The target was RelE, the mRNA-degrading endonuclease of the RelBE toxin-antitoxin system from Actinomycetota.

Target sequence: MTEGEPYELVLTPPATRALRDKLPEPVAVAVIEFLTTALIGNPQRVGKALRDDLAGIWSARRGTYRVLYRINEAQREVVVLRIEHRRDVYRPF

Starting minibinder sequence: SLEAASRELVELARQVFPPREVEAIIEAMEAANRAGAKEAFPFYGFLLKAAVRRARQNAAGGGEEALRRYRRIKRRLERVVARIIYYLFRAQ

The two are predicted to dock like this:
């Protein structure tokens, strides 16, 4: 399994608030694990680049949550913009 | 708890790093925890990356048993770091 050098991780205030205040514990722990492992290891593979008005933003879905982020290649950073959690499984994000 | 998760991380670090480096890690963990979740998150992310890399290096050239040990250590590191970060966020 080939991976590039890991990215640095930057959390925005909305992402921090979600982890601290909004997400249920199992989801918050799962999100943190995803952020610190798969996301910073290969952010281009684990998500999809959005288009049009959302150009420059990436979205990664994992089960009941979705992470929106930017990739700053010049600084080799992943900037986490939002973390969304759904309780209703009848409709994906 | 943060205390229990921190002890587990130190135990894992002893399996991966030389004793002098473990001592430095413990001091850095204490400083990071005092600084709060925002400052601690990048530290623990960096520590996880470094620990997994070292564990992989330690297993290099080994047989199947060495690979199983590496995978077990990696998974424990990933989970315990996530728990520490979680506890630090919730404590604020």
């Amino acid at each position: 399994m080939t991976e590039g050098e890991p990215y640095e991780l930057v959390l925005t205030p909305p992402a921090t608030r979600a982890l601290r205040d909004k997400l249920p514990e199992p989801v918050a722990v799962a999100v943190i694990e995803f952020l610190t492992t798969a996301l910073i290891g290969n952010p281009q593979r684990v998500g999809k680049a959005l288009r049009d008005d959302l150009a420059g933003i990436w979205s990664a879905r994992r089960g009941t949550y979705r992470v929106l982020y930017r990739i700053n290649e010049a600084q080799r950073e992943v900037v986490v913009l939002r973390i969304e959690h759904r309780r209703d499984v009848y409709r994906p994000f | 708890s943060l205390e229990a998760a921190s002890r587990e991380l130190v135990e894992l670090a002893r399996q991966v790093f030389p004793p002098r480096e473990v001592e430095a890690i413990i001091e850095a963990m204490e400083a990071a925890n005092r600084a709060g979740a925002k400052e601690a998150f990048p530290f623990y992310g960096f520590l996880l990356k470094a620990a997994v890399r070292r564990a992989r290096q330690n297993a290099a050239g080994g047989g199947e048993e060495a690979l199983r040990r590496y995978r077990r250590i990696k998974r424990r590191l990933e989970r315990v770091v996530a728990r520490i970060i979680y506890y630090l966020f919730r404590a604020q």

All structures and outcomes described here were predicted by a model, and none was measured.

The first candidate carried I85F, in binder helix 4, where isoleucine had rested against target I32. As far as binding the target went, the substitution was predicted to be neutral, and the starting design remained the running best. The ring reached target I32 and T36, and binder Y87 gained a hydrogen bond to target E25, but binder F41 lost its contacts. The gains and losses may have cancelled.

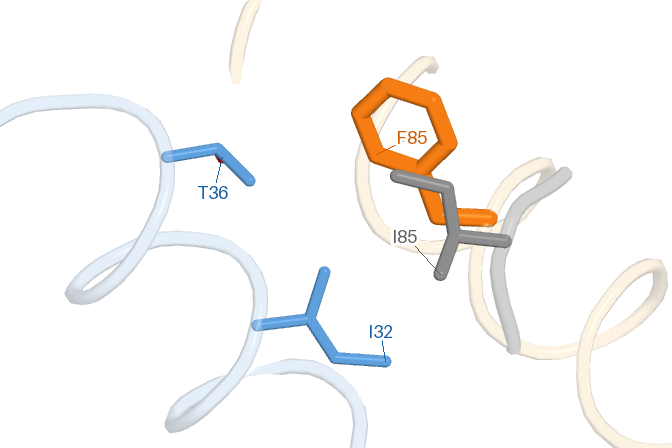
I85F beside target I32 and T36, with the old side chain gray, the new one orange and target residues blue. These views use one predicted model apiece and draw its polar contacts as dashes; only those that persist from model to model count as bonds in the text.

I85G removed the same side chain from its place against target I32. Compared with the running best, it produced far looser predicted binding. Glycine hardly reached I32, while binder F41 and Y87 changed much as they had with phenylalanine. That comparison suggested that position 85 needed nonpolar bulk.

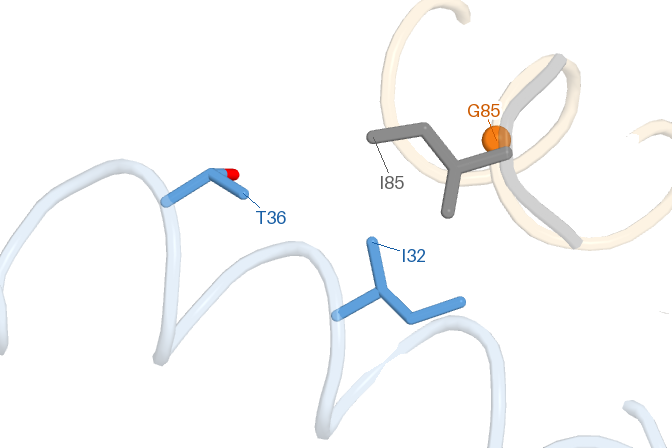
I85G beside target I32 and T36.

R90V replaced a helix 4 arginine that lay against target R20 and hydrogen-bonded to its backbone. The variant's computed affinity stayed about level with the running best, and it was set aside. Valine only grazed R20, so the hydrogen bond appeared dispensable in this setting.

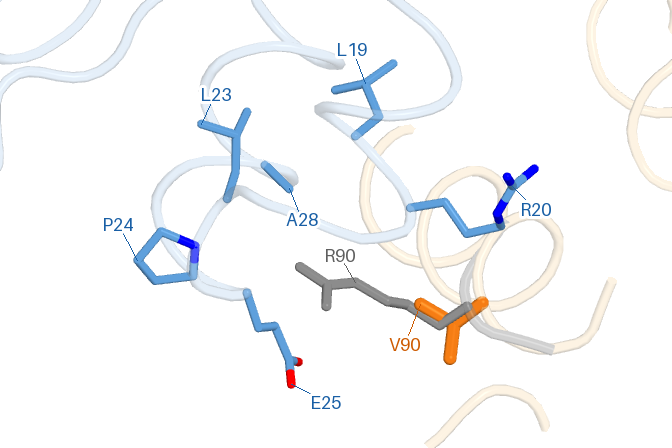
R90V near target L19, R20 and E25.

I85E put an acid in place of the isoleucine touching target I32. Here the substitution sharply lowered predicted binding. No reliable bound arrangement emerged, but a likely cause was the cost of stripping water from a charged group beside a hydrophobic side chain.

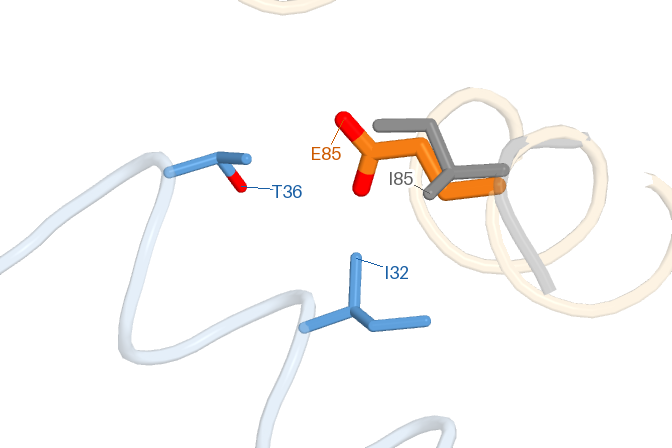
I85E laid onto the earlier design's pose, with target I32 and T36.

F89D changed the helix 4 phenylalanine that sat among target L11, T16, L19 and R20. When binding was modelled, the substitution hurt it badly. The binder could not be placed with confidence. Aspartate, short and charged, presumably made a poor partner for the target's leucines.

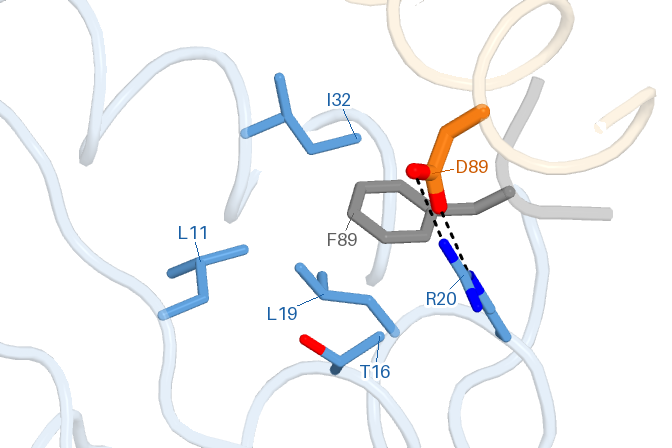
F89D with target L11, T16, L19 and R20.

E78H altered a helix 4 glutamate that touched target T37 and lay near the like charge of target E33. In the prediction, it left the binder about as sticky as before and was not kept. Histidine contacted both residues, but the salt bridge from binder R75 to target E33 disappeared, perhaps offsetting any relief from repulsion.

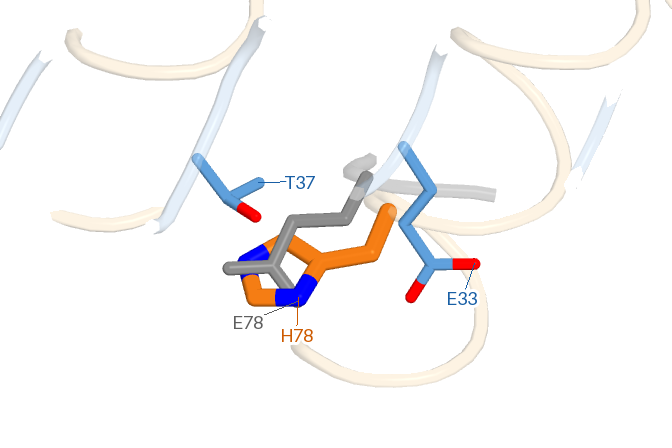
E78H beside target E33 and T37.

The next candidate combined F41Y and A82E. Binder F41, in helix 3, had touched target L9, L11 and T36, while A82, in helix 4, had met target I32 and E33. For binding, the pair was predicted to be strongly detrimental. There was no trustworthy pose to inspect. An acid near target E33 or a hydroxyl among the leucines could each have been costly, and their effects could not be separated.

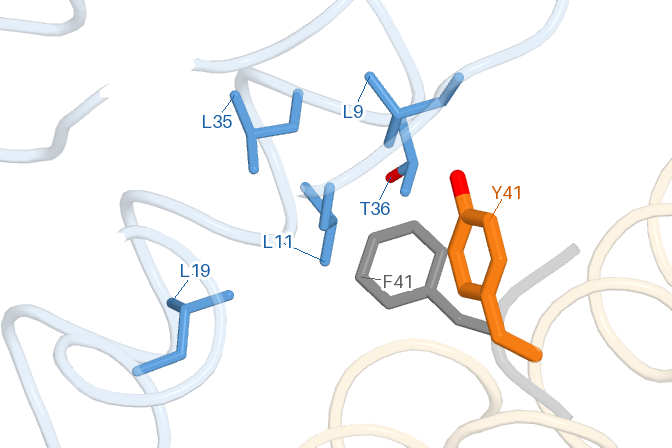
F41Y with target L9, L11 and T36.

K49H and R90K came together. Binder K49, in helix 3, had leaned on target I40, and R90 had hydrogen-bonded to the backbone of target R20. Against the running best, the pair produced tighter predicted binding, and both were carried forward. H49 retained I40, reached target P6 and hydrogen-bonded to the backbone of target T36, while K90 preserved the bond to R20. The histidine's added contacts offered a plausible explanation, although neither substitution was tested alone.

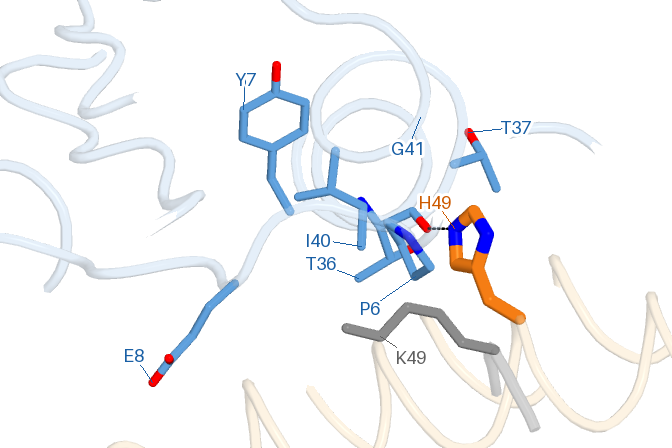
K49H among target P6, T36 and I40.

A82R and Y86K placed positive charges along helix 4. The alanine had adjoined target I32 and E33, and the tyrosine had covered target E25, A28, V29 and I32. This variant's expected affinity sank far below the running best. The binder shifted, with R82 forming a salt bridge to target E25, K86 making only glancing contact, and H49 losing its bond to target T36. New polar contacts apparently could not make up for the original fit.

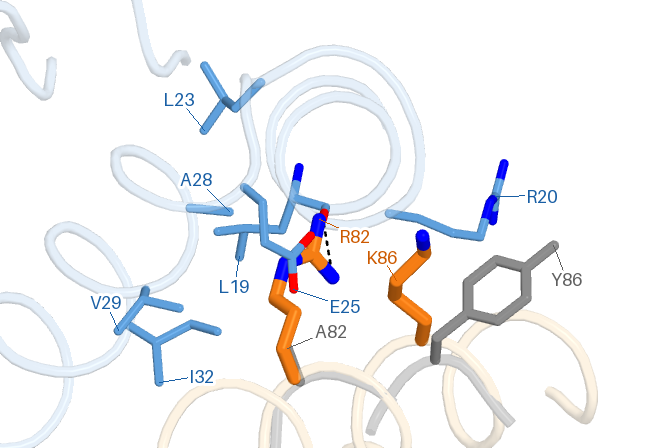
A82R and Y86K near target L19, E25 and A28, with the old binder laid onto the new pose.

F89W and K90D changed the ring beside target L11, T16, L19 and R20, and the lysine bonded to that arginine's backbone. Here the substitutions greatly lowered modelled binding. Tryptophan kept the ring's partners except R20, and aspartate found no stable contact. Since valine had been tolerated at position 90, the lost hydrogen bond seemed an insufficient explanation. The negative charge, the larger ring or both may have mattered.

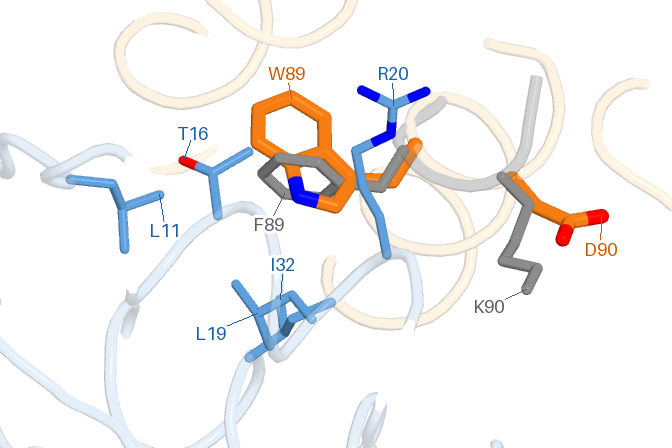
F89W and K90D with target L11, T16, L19 and R20.

R75K and Y86H, both in helix 4, replaced the arginine paired with target E33 and the tyrosine spanning target E25, A28, V29 and I32. Binding was computed for the pair, which hurt it severely. K75 made no lasting contact, whereas H86 kept the tyrosine's partners. The salt bridge had vanished without net harm in E78H, so the smaller, more polar ring may have contributed, though its effect was not isolated.

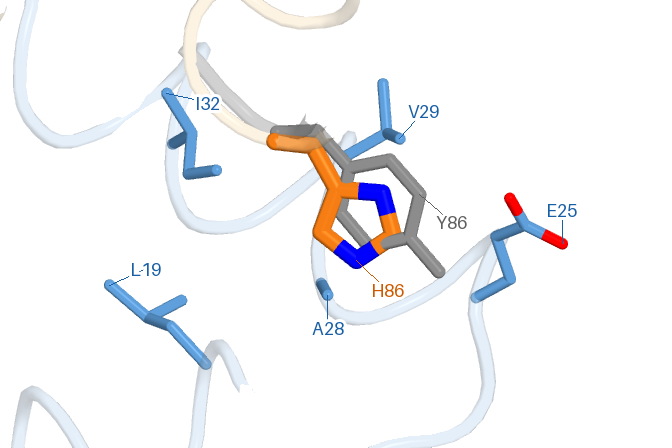
Y86H against target E25, A28, V29 and I32.

F89L exchanged the ring among target L11, T16, L19 and R20 for a smaller, branched hydrophobe. In the model, this made the binder stickier, and the candidate became the running best. L89 retained only L19, and binder F41 lost target L9 and T36. However, in helix 3, binder P42 gained target E8, and F46 gained target P6 and E8. Leucine may have let the binder settle more favorably while keeping position 89 nonpolar.

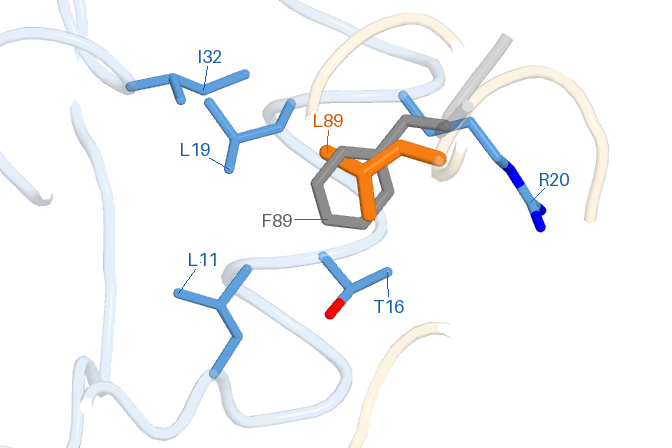
F89L with target L11, T16, L19 and R20.

P42L and A82I enlarged the proline touching target E8 and the alanine touching target I32 and E33. As far as predicted binding went, the combination was highly detrimental. Both positions kept their partners, while contacts elsewhere were gained and lost, leaving no clear explanation. Crowding at position 82 or a change in backbone shape without the proline was possible.

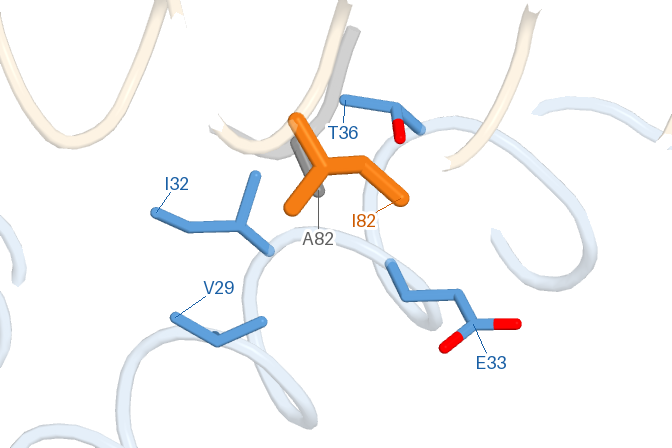
A82I beside target I32 and E33.

P42I and L89K replaced the same proline at target E8 and the leucine at target L19. Relative to the running best, they produced much looser computed binding. I42 had no consistent partner, K89 only brushed the target, and binder F46 lost target P6 and E8. A charge beside the target's leucines was probably unfavorable, but losing the proline could also have contributed.

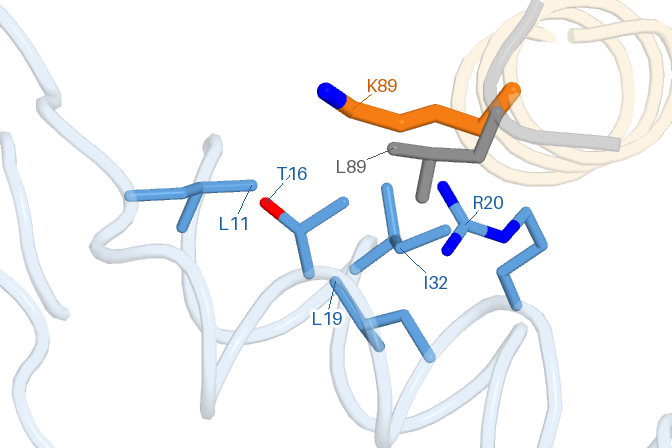
L89K near target L11, T16, L19 and R20.

H49L removed the histidine that contacted target P6, T37 and I40 and hydrogen-bonded to the backbone of T36 and T37. The variant's predicted affinity fell below the running best. Leucine held only P6, and binder P42 and F46 lost their contacts too. Its side chain could not form hydrogen bonds, which supported the idea that histidine helped anchor helix 3.

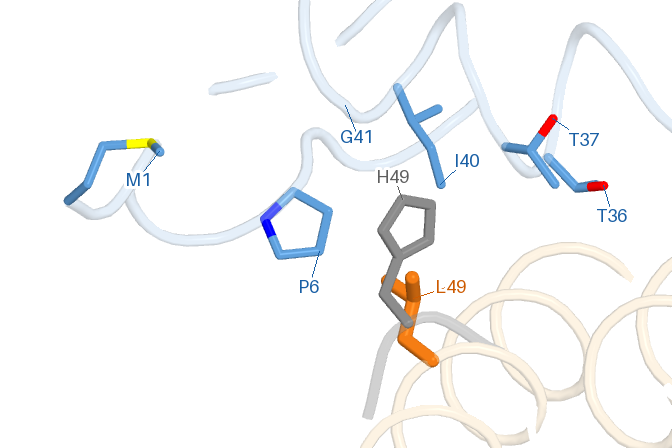
H49L among target P6, T36, T37 and I40.

L89E introduced an acid where leucine had met target L19. Here the substitution lowered expected binding. Glutamate merely skimmed target L11, T16, L19 and R20, and binder F46 lost target E8. Together with the aspartate and lysine candidates, this suggested that the site disfavored either charge, despite the target's nearby arginine.

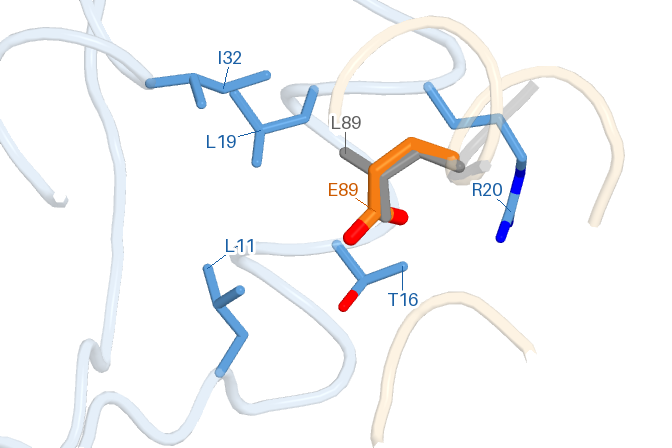
L89E near target L11, T16, L19 and R20.

E78K and R83H changed two helix 4 residues, the glutamate against target E33 and T37 and an arginine salt-bridged to target E25. When binding was modelled, the pair neither helped nor hurt appreciably and was not retained. K78 kept the same neighbors, while H83 gave up the salt bridge and touched target V29. Relief of repulsion may have balanced that loss, or neither change mattered much.

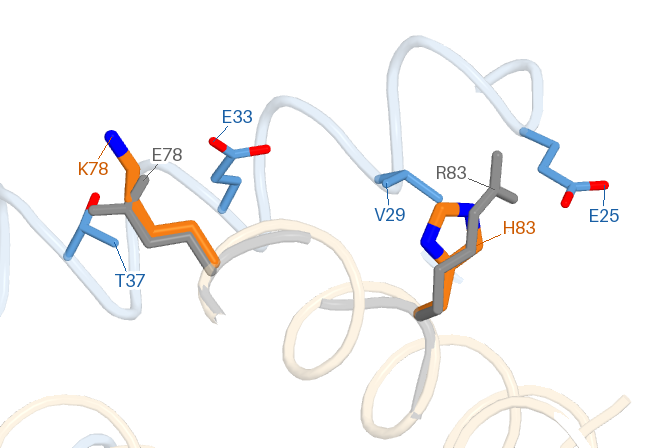
E78K and R83H with target E25, V29, E33 and T37.

F41V shortened the helix 3 phenylalanine, which in the running best touched only target L11. The substitution rendered the binder stickier in the prediction and was kept. Valine contacted both L9 and L11 on the target's strand, and binder L89 also reached L11. The compact side chain probably let both helices fit more closely against this patch.

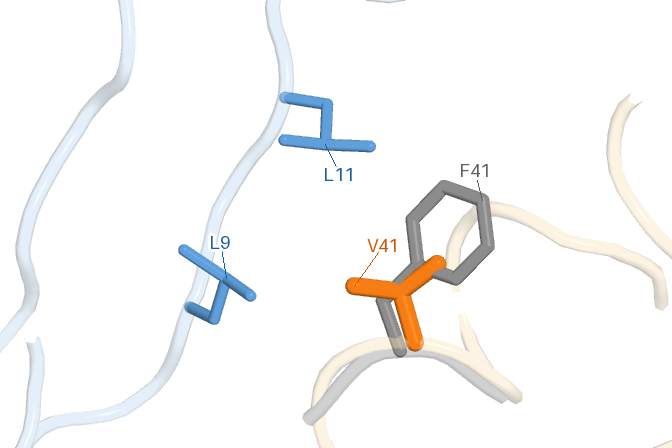
F41V beside target L9 and L11.

The best design overall carried F41V, K49H, F89L and R90K. It was predicted to bind far better than the start, with a confidently modelled interface.

Final sequence: SLEAASRELVELARQVFPPREVEAIIEAMEAANRAGAKEAVPFYGFLLHAAVRRARQNAAGGGEEALRRYRRIKRRLERVVARIIYYLLKAQ

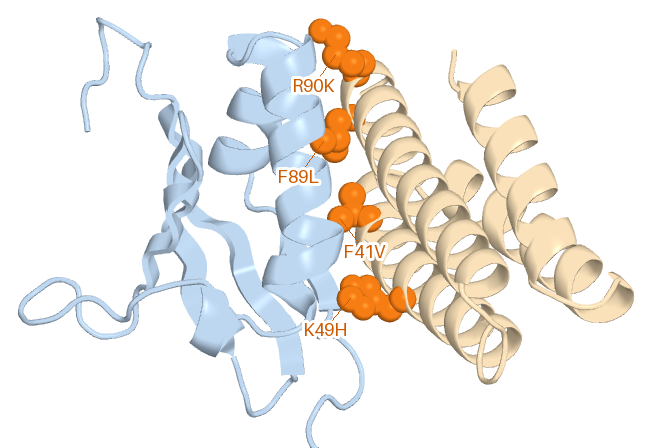
The final complex, with the target pale blue, the binder pale orange and the side chains from F41V, K49H, F89L and R90K as orange spheres.

Taken together, the predictions favored an interface carried by binder helices 3 and 4, with modest hydrophobic side chains facing target L9, L11 and L19. Valine at binder position 41 and leucine at 89 each outperformed phenylalanine. Position 85 needed nonpolar bulk against target I32, supplied about equally well by isoleucine or phenylalanine. At 49, the preference was for histidine, which could both pack against the target and hydrogen-bond to its backbone. The best design also kept P42 and F46 near target E8, a small A82 against target I32 and E33, and Y86 across the target helix from E25 to I32, although F46 was never varied and the others were changed only in pairs.

Binder positions 78, 83 and 90 appeared more forgiving. The predictions argued against glycine or glutamate at 85, charge at 89 and leucine at 49. Less certainly, because the evidence came from paired substitutions, they also disfavored enlarging A82, replacing P42 or Y86, and placing an acid at 90.